Designing a minibinder against TrmO

The binder covers a surface made mostly of loops on TrmO, a tRNA methyltransferase from the Terrabacteria group. This surface mixes exposed hydrophobic side chains with several arginines and a stretch of backbone available for hydrogen bonding.

Target sequence: MNSYPSCDSSGFSQLEPIAYARTGFTQKFGIPRQSGRVNSLRARIEFTARFRSSQALRGLEGFSHLWLIWQFSEVVHSDRFVPLVRPPRLSGNVRMGVFATRSPFRPNRLGLSSVKLEEVVNGDLVVSGIDLLDGTPIYDIKPYIREDVHKDAKFGFTAKEKPTYEVVFPPAVQAALPADFLQTLADVLAEDPRPAYHRDPERVYGFTFSGFEVKFRVDGVVRVLQVREEKERNNRNIT

Starting binder: GYEAYKSALTALFKEYDSKLLELYVKKDYVVVIYQDKDGDQVNEPFDEDYRDLPSVIRLMRQLIEFDNQ

Structure prediction before any mutation:
Amino acid sequence: MNSYPSCDSSGFSQLEPIAYARTGFTQKFGIPRQSGRVNSLRARIEFTARFRSSQALRGLEGFSHLWLIWQFSEVVHSDRFVPLVRPPRLSGNVRMGVFATRSPFRPNRLGLSSVKLEEVVNGDLVVSGIDLLDGTPIYDIKPYIREDVHKDAKFGFTAKEKPTYEVVFPPAVQAALPADFLQTLADVLAEDPRPAYHRDPERVYGFTFSGFEVKFRVDGVVRVLQVREEKERNNRNIT
Amino acid sequence: GYEAYKSALTALFKEYDSKLLELYVKKDYVVVIYQDKDGDQVNEPFDEDYRDLPSVIRLMRQLIEFDNQ
Repeated sequence: MNSYPSCDSSGFSQLEPIAYARTGFTQKFGIPRQSGRVNSLRARIEFTARFRSSQALRGLEGFSHLWLIWQFSEVVHSDRFVPLVRPPRLSGNVRMGVFATRSPFRPNRLGLSSVKLEEVVNGDLVVSGIDLLDGTPIYDIKPYIREDVHKDAKFGFTAKEKPTYEVVFPPAVQAALPADFLQTLADVLAEDPRPAYHRDPERVYGFTFSGFEVKFRVDGVVRVLQVREEKERNNRNIT
Repeated sequence: GYEAYKSALTALFKEYDSKLLELYVKKDYVVVIYQDKDGDQVNEPFDEDYRDLPSVIRLMRQLIEFDNQ
């Protein structure tokens, strides 16, 4: 590692966002827990005016995958270092050192995602396999390179694969919405977006996805109950 | 709001020889940072479906008792 942190008279530098993510997730519920889990999820990486540069993107087209370095900007900041968290992958009961997890509740609240570069559009990037809230600040972008592949890696407690769920849509929903939207929504729901504590087959969950309000329950399969355009329900309140 | 969470959590942690360190009560989540009886400091978030005070207290108690087994 050849970079060194810069310090000012306060001892630390602040990071400046270079871009912001534009995604279909306006709330945390429903976001895949890791990048690359739902490869049909697309997002736009919108550079700020200062960092929008075709020169800075020269050569990027030769890479299929990128690293995004970003911030959990919606998570509270604490100056206290708190070493232990309970990752959802362990049913929320087992303590783990924060650096052995990807918990948002960590120093500097930095996130790390690998995504597929789909195209460059008007100086912005279109990527897939995202796990980001809409408006997430991006601090840096790096290409995914051959040396990032570790064929014999061990994955610790994350080695267990989570099962995915079958997703069932009512016929009226299937008829009313584009097949590719429904496939992306199904892929999101198949990852089981429920909090780790939830195991109630009768409970109805709701979240917003790409401008639609989605309601579902889980009873061995994910049963979608309703998908309604958010604008139609909100228009009465705006006027 | 905040004062009710703080009061209830302070009482809960005192029952278990533990200490509330920081508390954040937000619209869509609650974060409890505490020190347990052994000196370990833990960050415990409660999402919007479990952020109501009765749920936070019930779940926090369950976690402490699990840790003490």

The binder has 69 residues, so any higher residue number belongs to the target, and lower numbers are the binder's unless marked otherwise. All structures and outcomes here are model predictions, and experiments might show something different.

At the start, the binder's first two strands lie against the target around Val76, Arg80 and Val82. Its third strand forms backbone hydrogen bonds with Leu84 and touches Phe105, and the following loop reaches Tyr197 and His198. Acidic side chains on the sheet and second helix pair with the target's Arg86 and Arg95. Each variant is built from and compared with the best design so far, called the reference.

Y50V+L63F is predicted to strengthen binding. In the binder's loop, Tyr50 touches Tyr197 and hydrogen-bonds to His198, whereas valine keeps only the Tyr197 contact. On the helix, Leu63 meets only Arg86, while phenylalanine also reaches Asn93 and Tyr197. The broader ring may make up for the lost hydrogen bond, although this pair alone cannot assign the credit. Both mutations enter the reference.

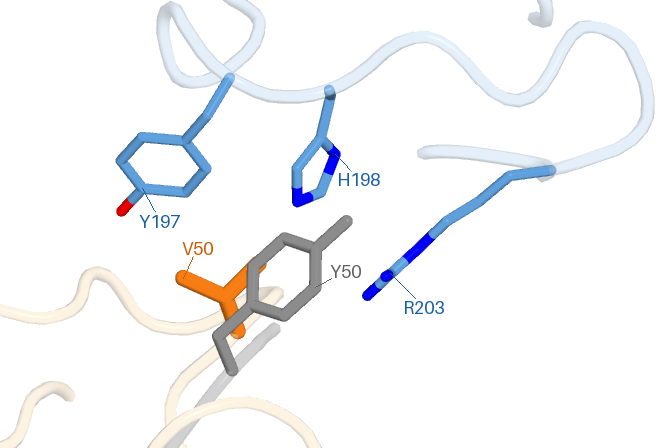
Y50V, with the old side chain in gray, the new one in orange and the target's Tyr197, His198 and Arg203 in blue. Here and below, any dashes link polar atoms that lie close in one sampled model; the discussion ignores those that don't recur across predictions.

When P45H is modeled, the complex is stabilized. Proline and histidine both rest against the target's Phe105, while elsewhere Phe66 gains contact with Val94 and Tyr34 loses its hydrogen bond to Arg86. Histidine may suit the third strand better than proline, and it offers Phe105 an aromatic partner. It is carried forward.

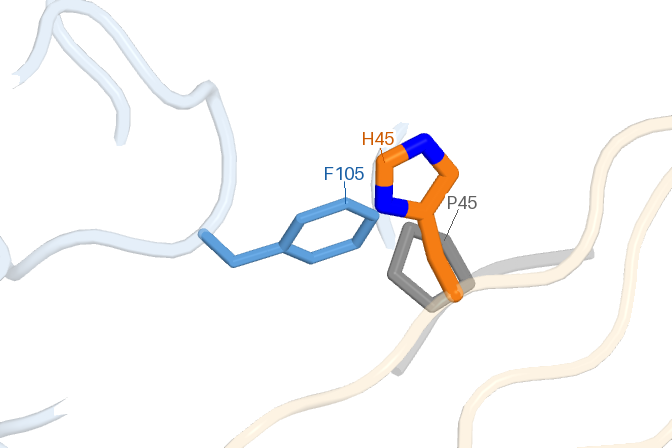
P45H beside the target's Phe105.

Bearing F63L, the binder is predicted to bind far less strongly. The restored leucine still touches Arg86 but misses Tyr197, and Phe66 loses Val94, although Tyr34 regains its bond to Arg86. This reversal isolates position 63 and suggests that a large, flat ring suits this spot beside the arginine. Phe63 stays.

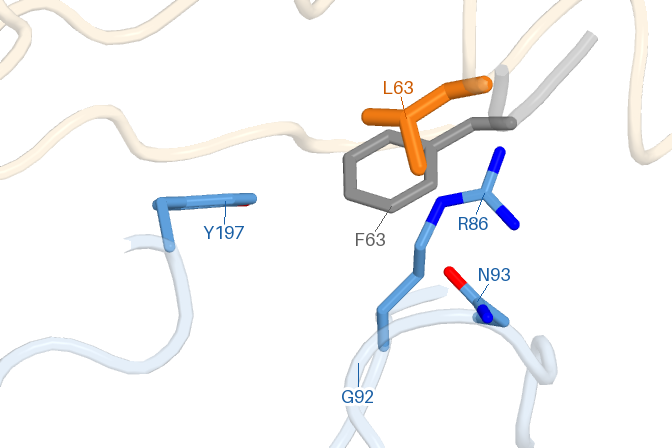
F63L among the target's Arg86, Gly92, Asn93 and Tyr197.

For Y24F, the computed effect is roughly neutral. Either ring on the first strand covers the target's Val76, and phenylalanine adds contact with Ser78, so the hydroxyl appears dispensable. The reference keeps Tyr24.

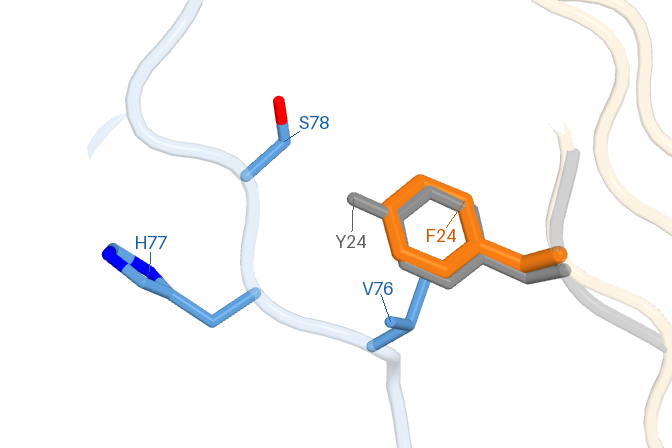
Y24F near the target's Val76, His77 and Ser78.

I'd call I33V+D36E a loser for predicted binding. On the second strand, Val33 keeps isoleucine's contact with Val82, and Glu36 forms salt bridges with both Arg86 and Arg95, where aspartate reaches only Arg95. These contacts do not explain the decline, and neither mutation is kept.

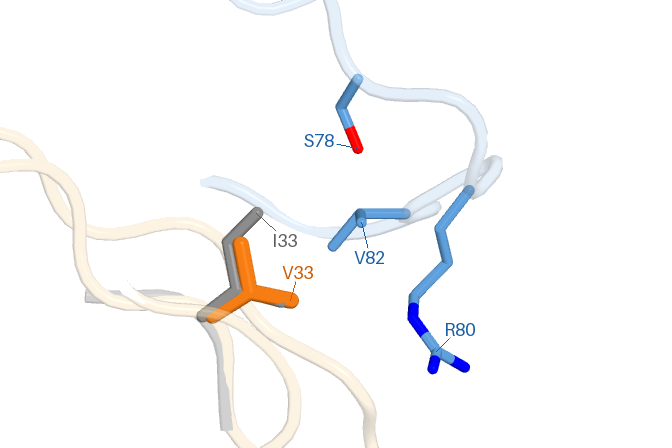
I33V with the target's Ser78, Arg80 and Val82.

If the binder undergoes V42A+N43L, its complex is expected to form more readily. Ala42 retains valine's contact with Leu84 but gives up Arg95, which also loses its salt bridge to Asp40. Leu43 loses asparagine's contact with Val82 while preserving the backbone bond to Leu84 and the contact with Phe105. Leucine may be a better hydrophobic neighbor for that ring, or alanine may let the strand settle more easily. Both join the reference.

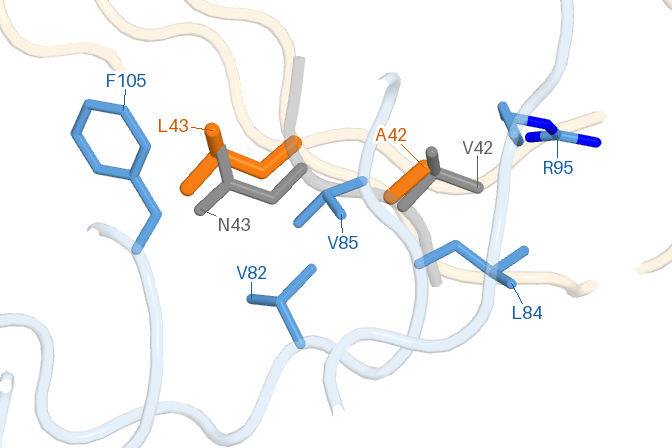
V42A+N43L facing the target's Val82, Leu84, Arg95 and Phe105.

D40N leaves predicted binding about the same. Aspartate and asparagine both touch the target's Leu84, and with the bridge to Arg95 already gone, the charge probably contributes little. Asp40 remains.

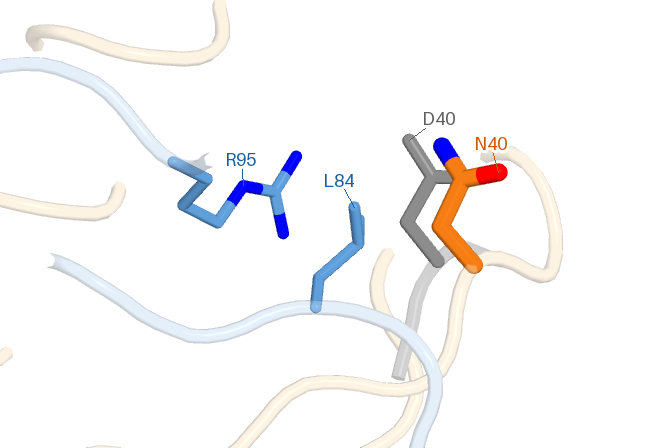
D40N next to the target's Leu84 and Arg95.

When Q41M+A42F is modeled, the complex is greatly destabilized. Met41 touches Arg80 but lacks the backbone hydrogen bond that Gln41 makes to Leu84, and Phe42 extends beyond Leu84 to Arg95. The added bulk may disturb the backbone pairing, though either mutation could contribute. The pair is discarded.

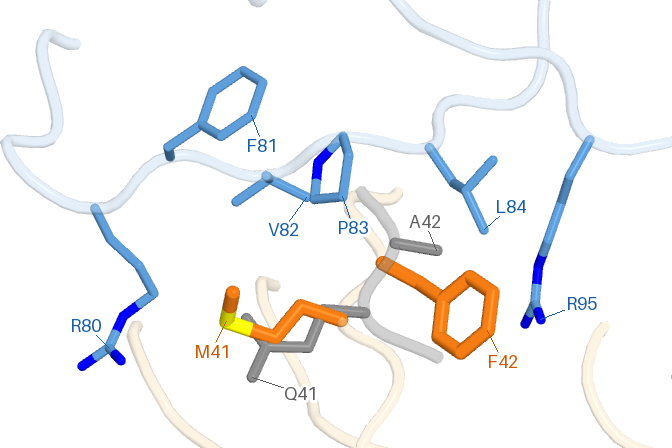
Q41M+A42F along the target's Arg80 to Leu84, with Arg95.

With Y24M+A42G, the binder is expected to bind less strongly. Methionine preserves tyrosine's contact with Val76, but glycine only grazes Val82 and Leu84, where alanine sits against Leu84. Losing the methyl group and loosening the strand is a plausible cost, although Met24 may share the blame. The reference is unchanged.

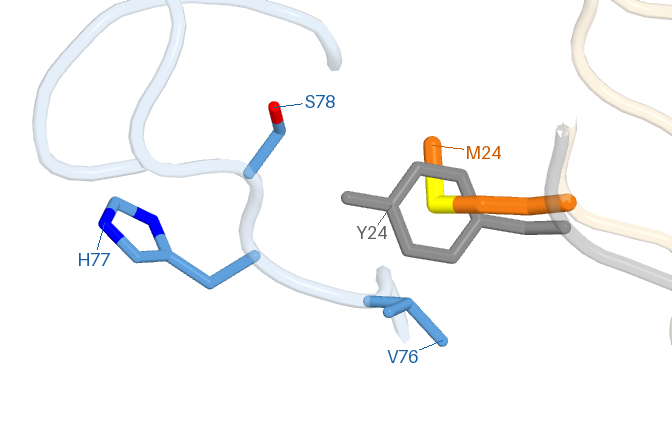
Y24M beside the target's Val76, His77 and Ser78.

The predicted effect of A42L is unfavorable. Leucine adds Arg95 to alanine's Leu84 contact, and Asp40 recovers its salt bridge, yet Gln41 loses its backbone bond to Leu84. That bond also disappears in the Phe42 variant, which suggests that bulk here interferes with backbone pairing. Ala42 stays.

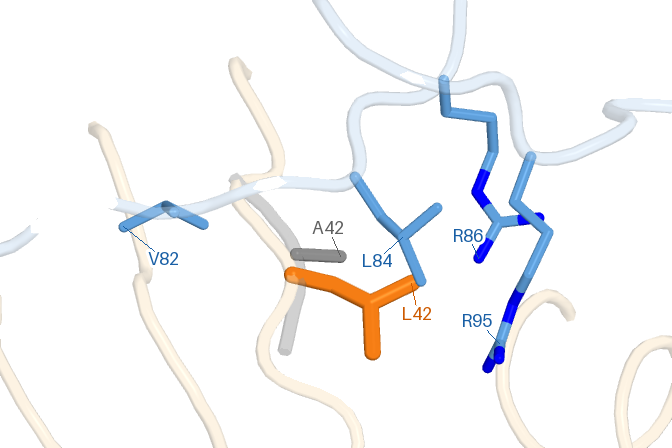
A42L among the target's Val82, Leu84, Arg86 and Arg95.

I'd count Y24S+F63E as a loss for modeled binding. Ser24 gives up Val76 and finds no lasting partner. Glu63 still lies against Arg86, adding a salt bridge to it and hydrogen bonds to Asn93 and Tyr197. These polar bonds apparently fail to repay the removal of two aromatic rings, perhaps because glutamate must shed water to make them. Neither mutation is adopted.

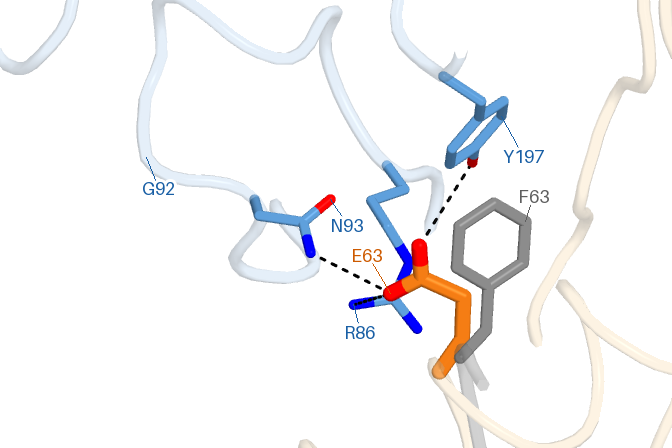
F63E with the target's Arg86, Gly92, Asn93 and Tyr197.

If the binder takes on K26R+E44D, the complex is predicted to form about as readily. Lys26 has no stable target contact, and arginine merely brushes Val76. Asp44 keeps glutamate's salt bridge to Arg86, so either acid seems to serve. The reference stands.

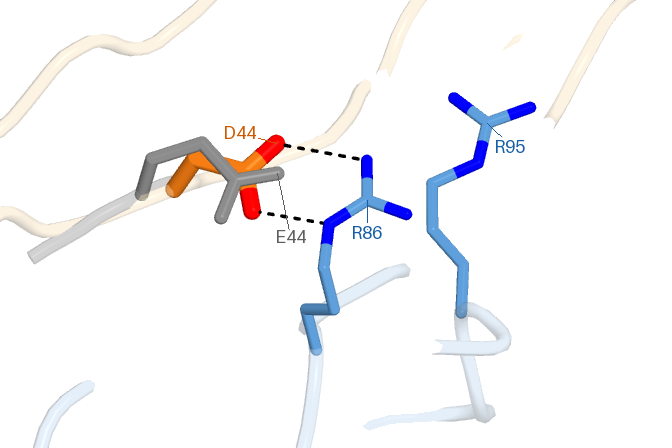
E44D near the target's Arg86 and Arg95.

K26E leaves computed binding essentially unchanged. Glutamate gains a contact with Val76 that lysine lacks, but this first-strand position appears indifferent to charge. Lys26 is retained.

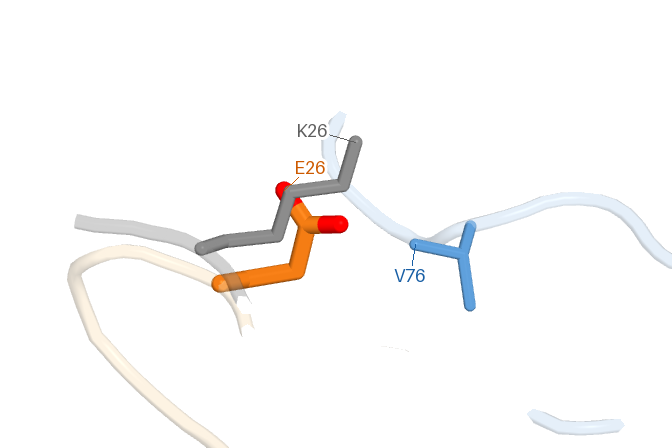
K26E beside the target's Val76.

When Y29S+V31P is modeled, the complex is severely destabilized. In the reference, the binder's Tyr29 leans on Val76 and hydrogen-bonds to its backbone, while Val31 touches Val76 and Phe105. The variant cannot be placed reliably on the target, so its contacts are unknown. Serine removes the ring and proline may distort the second strand, either of which could account for the result. Both are dropped.

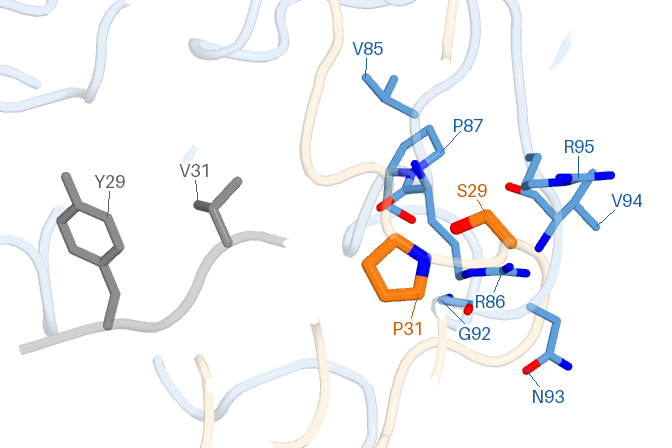
Y29S+V31P laid onto the reference's pose, with the target's Val85 to Pro87 and Gly92 to Arg95.

Bearing Q41E+E44D, the binder has about the same predicted affinity. Glu41 keeps the backbone bond to Leu84 and adds a salt bridge to Arg80, Asp44 still pairs with Arg86, and Asp47 gains a bridge to the target's Lys28. The extra charge pairs bring no clear benefit, possibly because water competes for them, and the variant is not kept.

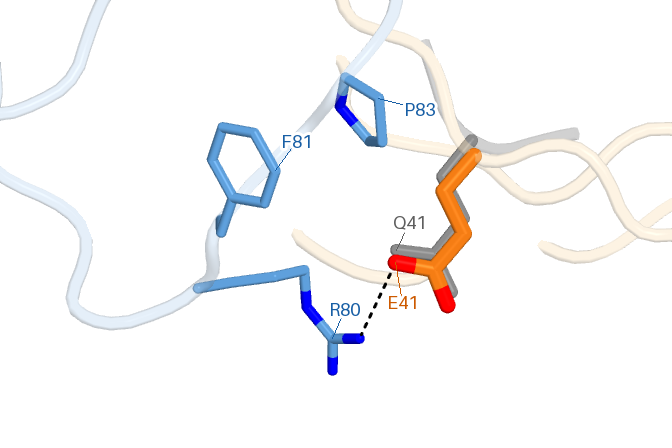
Q41E near the target's Arg80, Phe81 and Pro83.

For D49E, the modeled effect is close to neutral. The longer loop side chain preserves the salt bridge to Arg203 and also reaches Pro195 and His198, evidently to little advantage. Asp49 remains.

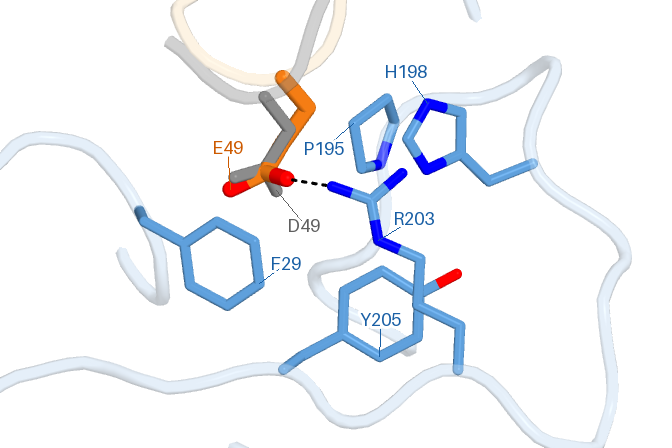
D49E with the target's Pro195, His198 and Arg203.

I'd call D49L about neutral for predicted binding. Leucine trades the Arg203 salt bridge for contacts with Pro195 and Tyr205. Since two acids and a hydrophobic residue fare alike, this position seems permissive. The reference does not change.

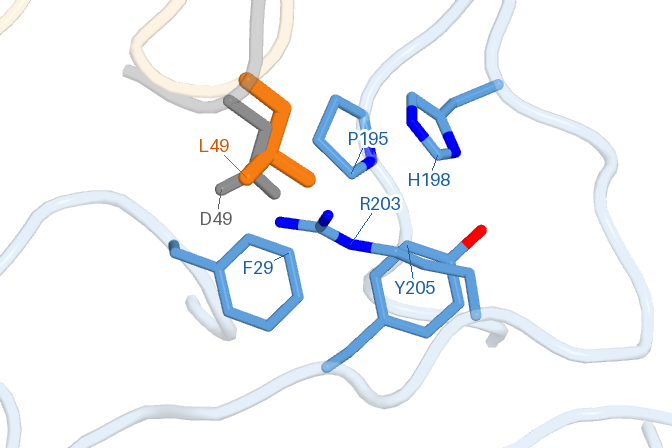
D49L with the target's Pro195, Arg203 and Tyr205.

If the binder undergoes D36S+E44L, its complex is expected to form far less readily. Ser36 makes a hydrogen bond to Arg95 in place of a salt bridge, and Leu44 touches Arg86 without balancing its charge. Asp38 and Asp40 pick up bridges to Arg95, but these apparently cannot replace the original acids. The two losses are not tested separately, and neither is carried forward.

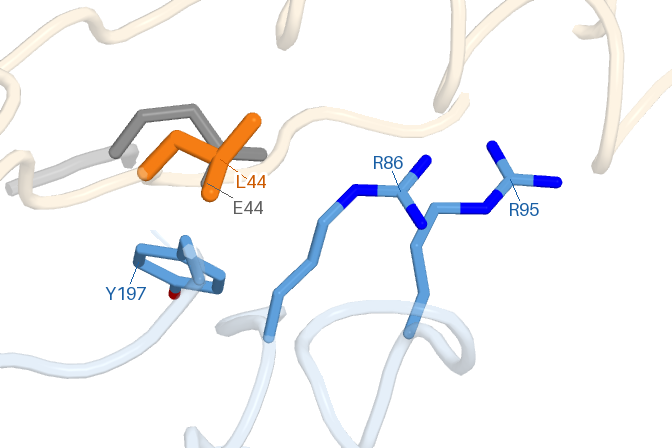
E44L beside the target's Arg86, Arg95 and Tyr197.

The best design overall carries V42A+N43L+P45H+Y50V+L63F. Its predicted binding is far better than that of the start, and its interface is modeled with confidence.

Final binder: GYEAYKSALTALFKEYDSKLLELYVKKDYVVVIYQDKDGDQALEHFDEDVRDLPSVIRLMRQFIEFDNQ

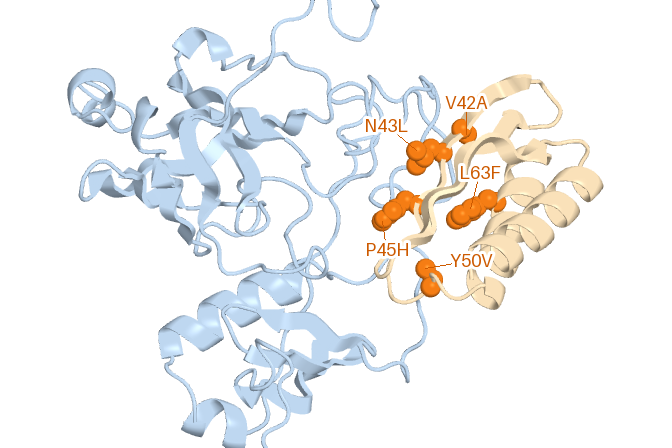
The whole final complex, with the target in pale blue, the binder in pale orange and the side chains that differ from the start as orange spheres.

Against this target, the predictions favor a binder strand whose positions 41 and 43 hydrogen-bond to the backbone of Leu84, with a small alanine between them. They favor phenylalanine at 63 against Arg86 and histidine over proline at 45 against Phe105. Leu43 and Val50 belong to the best design, but their individual worth is untested. Acids at 36 and 44 appear worth keeping opposite Arg95 and Arg86, as do Tyr29, Val31 and an aromatic ring at 24 around Val76, though that evidence comes mostly from paired mutations. Positions 26, 40 and 49 tolerate the changes tried. The predictions disfavor variants that remove the ring at 63, put bulk or glycine at 42, strip both acids, or combine serine at 29 with proline at 31, and added salt bridges are no guarantee of improvement.